Interviewer: The target is the bacterial protein ElaA: MTWAIAEAATDDDRAACLALRIAVFCGEQGVTREEEIDGLDEGARHLLATVDGAPAGTLRLRFTGEAAKIERVCVARAHRGTGLGAALLREGLRVAAEAGATEARLGAQVAVIPFYERLGFAAHGPEYLDARIPHRDMTRPLP

The starting minibinder is: RFLLDENYRFSDEEIDALFERYGDDPDAAIDAIMETLRQRGLDLSREEGEEAYRQLMEEMVGRHR

Predicted structure:
Amino acid sequence: MTWAIAEAATDDDRAACLALRIAVFCGEQGVTREEEIDGLDEGARHLLATVDGAPAGTLRLRFTGEAAKIERVCVARAHRGTGLGAALLREGLRVAAEAGATEARLGAQVAVIPFYERLGFAAHGPEYLDARIPHRDMTRPLP
Amino acid sequence: RFLLDENYRFSDEEIDALFERYGDDPDAAIDAIMETLRQRGLDLSREEGEEAYRQLMEEMVGRHR
């Protein structure tokens, strides 16, 4: 099974990205729609992953100064653990570099820091709690 | 791929509990994964257990808000 990953260019692509986020964060994790839809989508760039033409994953890139923040990484349940998450993040890094960002940033759950380290991120700063889960900030140079 | 099979798949709650308990001890996490799957009827080599660990970690990342 192969996937395609591209920037969400159309209103339909962006709607598919939001639908995935609602299914995962709202449907599975109990985030409210008011929390999930935070007003930052319109100014951001979004990636859409598809498998056999069906939406399968997304992430959001926000650009601040010379940095790109990676957020809202989600993969449809049927496609988790297949390598799609890593592929989606690699494409996000490529798009961020192409846009001129010199570093990528994210907040990682401490438990999955090794995953992001394999993608070239390094953790820094203290642990902090987000929704009672330990996190650390991570950065990666770009390119 | 065996982690996609309903008979062997870890629930989101099981994945969260695994990494909450063993997040700073990869070898213990791998041991726990291998024992859980053995109880479900799947005997893994150590290399397969390591791959399962990486796959479960990616599952958590696919829910990263």

All structures and binding effects here are predictions from modelled interfaces, not measurements.

Is the binder mutant Arg9→Met affinity-enhancing, affinity-reducing or neutral?

Designer: Affinity-reducing, by prediction. Arg9, in a binder loop, hydrogen-bonds to the backbone of target Arg77, which a methionine side chain cannot do. The mutant has no reliable pose, so that explanation is an inference.

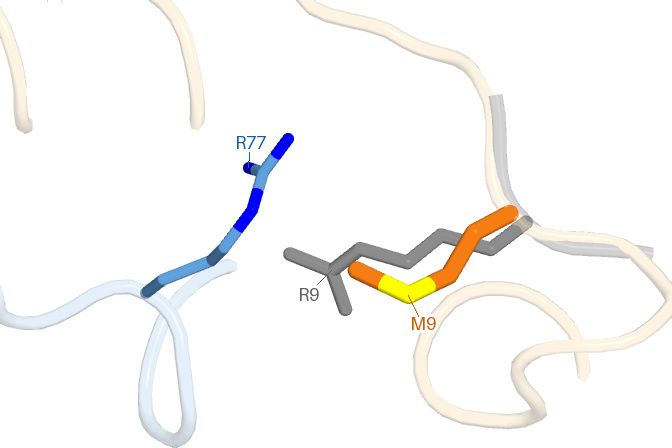
Arg9→Met beside target Arg77, with the old side chain gray, the new one orange and the target blue. These views use one predicted model apiece and draw its polar contacts as dashes; the text follows the consensus of the predictions, so the two can differ.

Interviewer: What does Arg65→Met do to predicted binding?

Designer: Decline. The binder's terminal arginine lies against target Phe25, Val31 and Arg72 and forms a salt bridge with Glu36. Methionine's placement is uncertain, but it lacks the charge for that bridge.

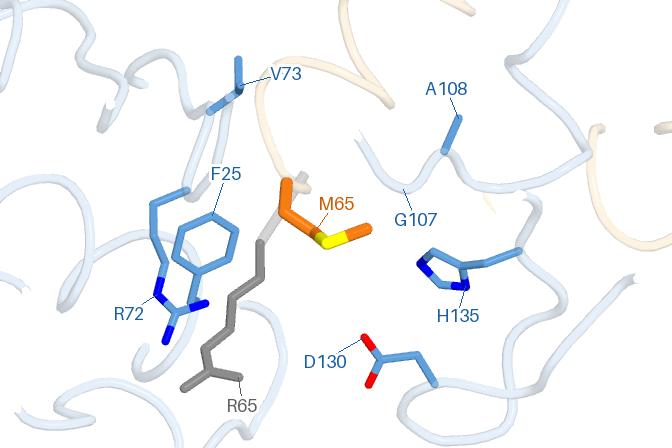
Arg65→Met with target Phe25, Arg72 and Val73.

Interviewer: Does Leu3→Arg hurt binding?

Designer: No, predicted binding is essentially unchanged. This loop leucine has no stable contact, and arginine only grazes target Ala78, Gly81 and Thr82. Binder Leu4 and Glu58 lose contacts with target Thr82 and Leu84, respectively, at no evident cost. The parent sequence stays.

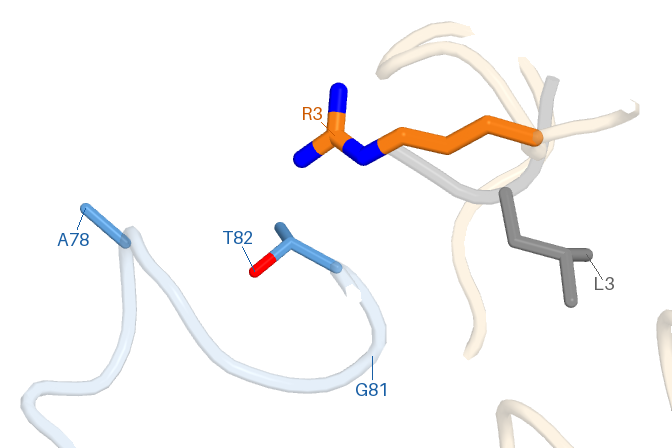
Leu3→Arg near target Ala78, Gly81 and Thr82, with the old binder overlaid on the new pose.

Interviewer: How would you classify His64→Asn + Arg65→Glu?

Designer: As affinity-reducing in the model, with no dependable pose. Binder His64 hydrogen-bonds to target Tyr116 and the backbones of Val73 and Gly107. Asparagine may not reach as far, and glutamate may repel target Glu36, but their effects cannot be separated.

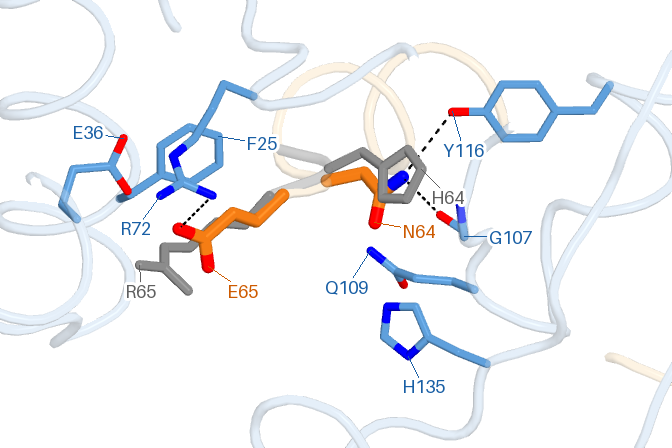
His64→Asn + Arg65→Glu with target Glu36, Arg72, Gly107 and Tyr116.

Interviewer: What is the consequence of Met57→Val + His64→Tyr?

Designer: A predicted decline. Met57, on the binder's third helix, rests on target Val112, Pro114 and Phe115, while His64 sits against target Tyr116. Neither replacement can be placed with confidence, and either could be responsible.

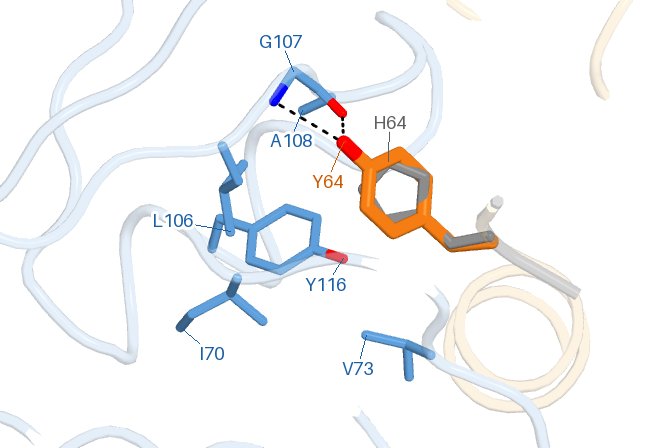
His64→Tyr with target Val73, Gly107 and Tyr116.

Interviewer: Does His64→Val hurt?

Designer: Yes, it is expected to weaken binding. The pose is unresolved, but valine has neither a ring to lay against target Tyr116 nor a side chain that can hydrogen-bond.

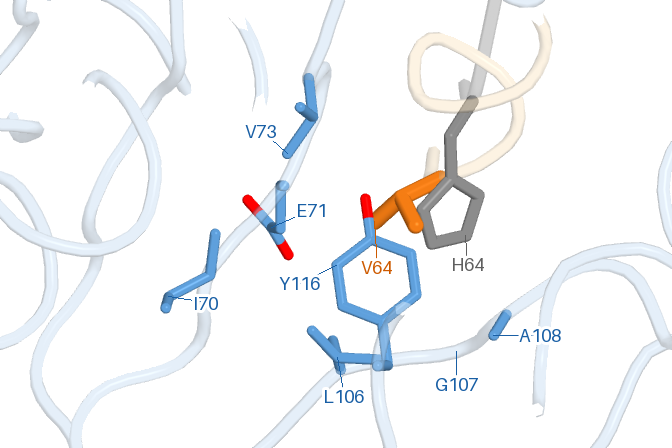
His64→Val with target Val73, Gly107 and Tyr116.

Interviewer: Where does Met57→Val fall on its own?

Designer: It is predicted to reduce affinity. Valine is shorter and less suited to a helix, so it may fit poorly against target Val112, Pro114 and Phe115. Without a trustworthy pose, that remains tentative.

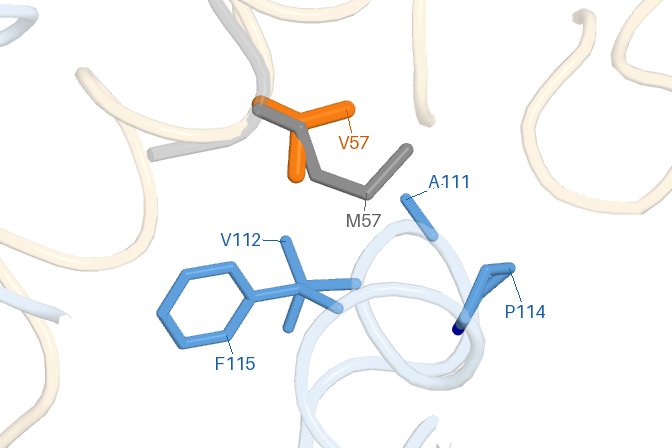
Met57→Val with target Val112, Pro114 and Phe115.

Interviewer: How would you sum up Val61→Asp?

Designer: A steep predicted decline. Binder Val61 nestles against target Val112, Phe115 and Tyr116. No firm pose emerges for aspartate, but burying a charge among these largely nonpolar side chains is probably costly.

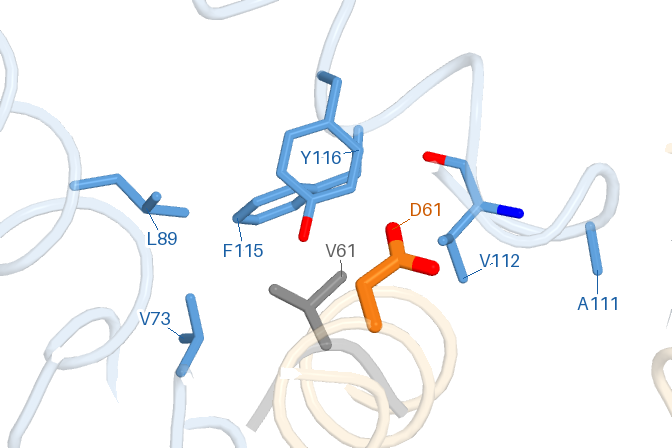
Val61→Asp overlaid on the earlier pose, with target Val112, Phe115 and Tyr116.

Interviewer: Does Arg54→Phe hurt binding?

Designer: No, it is predicted to help greatly. Arg54, on the third helix, puts a positive charge beside target Arg118. Phenylalanine still touches Arg118 and also reaches Pro114 and Phe115, probably trading repulsion for hydrophobic packing. This mutant becomes the parent sequence.

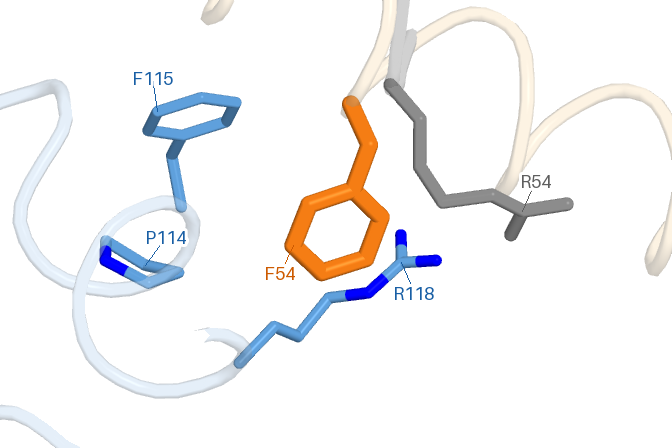
Arg54→Phe with target Pro114, Phe115 and Arg118.

Interviewer: How do you classify Arg9→Met on this parent sequence?

Designer: Again as affinity-reducing, by prediction. Here binder Arg9 only brushes target Arg77, and methionine makes no lasting contact. So small a difference does not readily explain the loss.

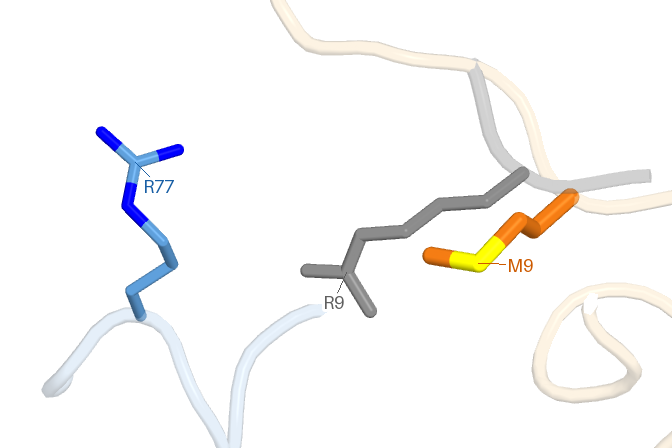
Arg9→Met beside target Arg77.

Interviewer: A verdict on the modelled effect of Arg63→Phe?

Designer: Decline. Binder Arg63 leans on target Arg80 despite their like charges. Phenylalanine keeps that contact and adds packing with target Gln29, so the contacts leave the result unexplained.

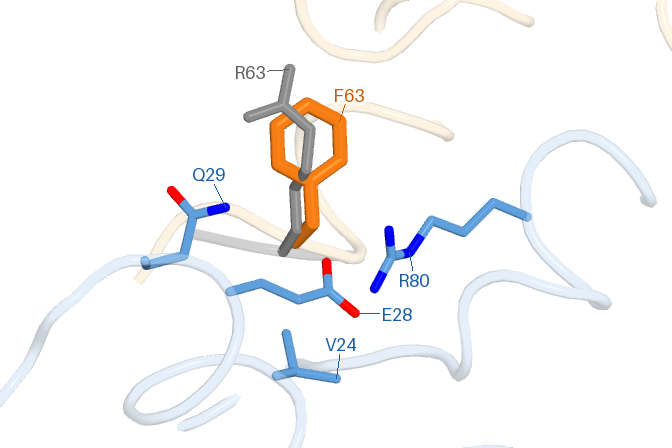
Arg63→Phe with target Glu28, Gln29 and Arg80.

Interviewer: Does His64→Tyr alone hurt?

Designer: No, computed binding is about the same. In the current parent sequence, His64 simply rests against target Gln109. Tyrosine adds target Gln29 and Ile133, while binder Arg65 loses target Val31, perhaps offsetting the gain. Histidine is retained.

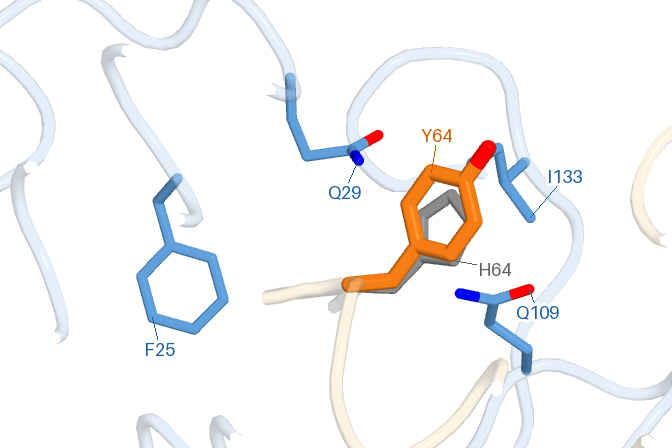
His64→Tyr with target Gln29, Gln109 and Ile133.

Interviewer: Which class does Arg63→Leu belong to?

Designer: Strongly affinity-reducing, in the prediction. Leucine still touches target Arg80, and some backbone hydrogen bonds appear. However, binder Phe54, Glu59 and Arg65 lose their packing with target Phe115, Gly81 and Arg72, respectively. The cost may come from a shift across the interface.

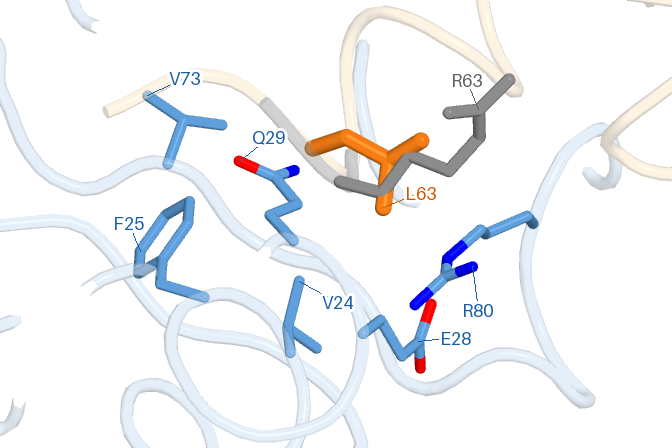
Arg63→Leu with target Glu28, Gln29 and Arg80.

Interviewer: Briefly, what follows from Arg65→Asp?

Designer: A decline in predicted binding. The salt bridge to target Glu36 disappears, and the short aspartate only skims target Phe25, Arg72 and their neighbors. As with methionine, this suggests that arginine's combination of reach and positive charge matters.

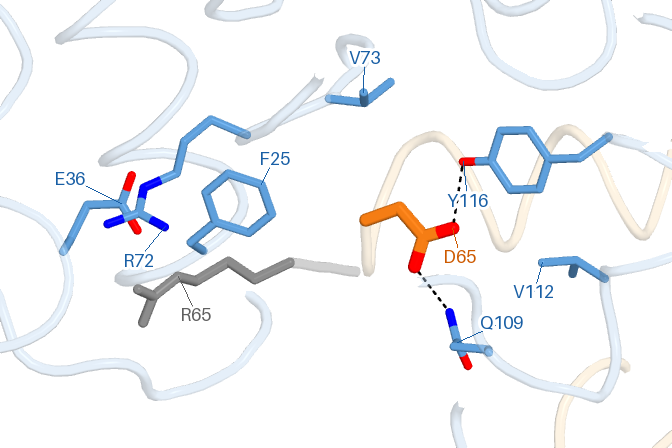
Arg65→Asp with target Phe25, Glu36 and Arg72.

Interviewer: Does His64→Phe + Arg65→Asp hurt?

Designer: Yes, predicted binding falls sharply. Phenylalanine spreads over target Phe25, Gln29, Gln109, Ala131 and Ile133, and aspartate hydrogen-bonds to target Gln109 and Tyr116. These apparently fail to replace arginine's packing and salt bridge, though the contacts do not explain why the pair fares so poorly.

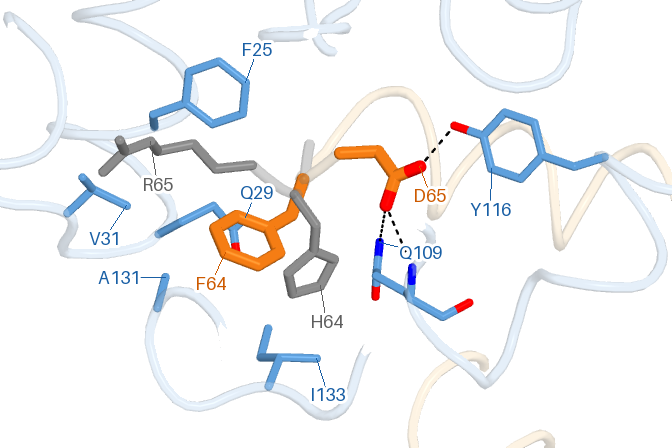
His64→Phe + Arg65→Asp with target Phe25, Gln109, Tyr116 and Ile133.

Interviewer: How would you classify Met57→Ser + Gly62→Glu?

Designer: As affinity-enhancing, by prediction. Binder Glu62 keeps glycine's backbone hydrogen bond to target Val75, adds packing against Val75, Arg80 and Gly85, and hydrogen-bonds to the backbones of Gly81 and Gly85. Backbone amides in such glycine-rich stretches are good partners for a carboxylate. Binder Ser57 gives up most of methionine's packing, so glutamate is the plausible source of the gain, but no mutant isolates it. Both substitutions enter the parent sequence.

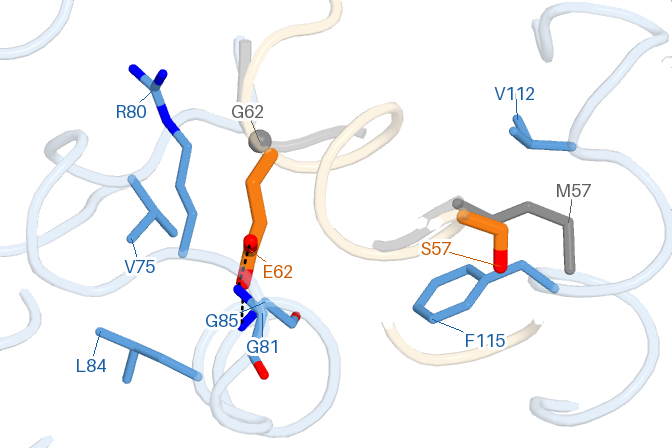
Met57→Ser + Gly62→Glu with target Val75, Arg80, Gly81, Gly85, Val112 and Phe115.

Interviewer: What is your short verdict on Arg1→Met + Glu58→Arg?

Designer: A large predicted decline. Binder Arg1 scarcely reaches target Gly83, whereas Glu58 hydrogen-bonds along the target backbone from Thr82 to Ala86, where a helix begins. A helix's amino end favors negative charge, so arginine probably suits it badly. The pose is uncertain, however, and neither substitution appears alone.

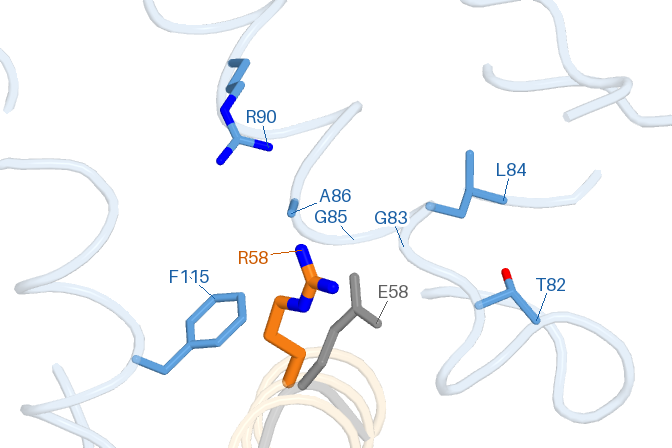
Glu58→Arg overlaid on the earlier pose, with target Thr82 through Ala86 and Phe115.

Interviewer: Does Phe54→Tyr + Met60→Thr hurt?

Designer: No, expected binding hardly moves. Tyrosine covers target Pro114, Phe115 and Arg118 as phenylalanine does, and threonine keeps methionine's contact with target Val112. The parent sequence is unchanged.

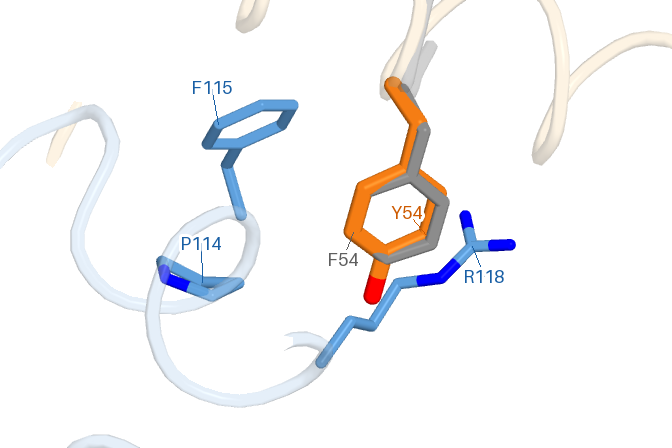
Phe54→Tyr with target Pro114, Phe115 and Arg118.

Interviewer: Which design comes out best overall?

Designer: The one carrying Arg54→Phe + Met57→Ser + Gly62→Glu, which has a confidently modelled interface and is predicted to bind far better than the start: RFLLDENYRFSDEEIDALFERYGDDPDAAIDAIMETLRQRGLDLSREEGEEAYFQLSEEMVERHR

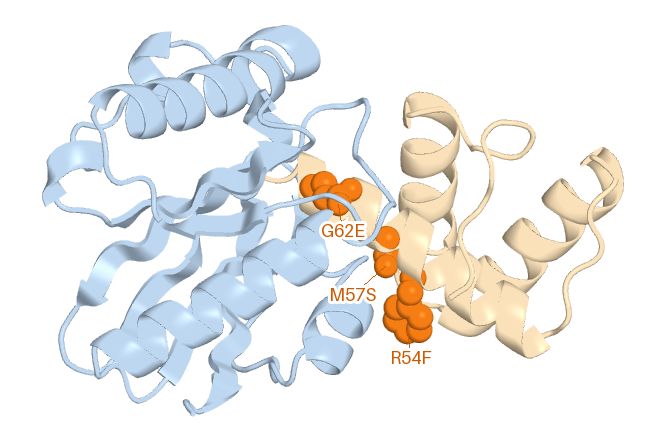
The final complex, with the target pale blue, the binder pale orange and side chains that differ from the start as orange spheres.

Interviewer: What does this target want from a binder?

Designer: The predictions favor an interface carried by the binder's third helix and tail. An aromatic ring at 54 and a nonpolar valine at 61 suit the target patch around Phe115. Glutamate at 58 and 62 suits the backbone from target Gly81 to Ala86, although the evidence for each comes from paired substitutions. Arginine is preferred at binder position 65, opposite target Glu36, and also at 9 and 63, for less clear reasons.

There is some latitude at binder positions 3 and 60, and 64 accepts tyrosine when Phe54 is present. The predictions argue against positive charge at 54 and probably 58, acidic residues at 61 or 65, valine at 57 or 64, and hydrophobic replacements for the arginines at 9, 63 and 65.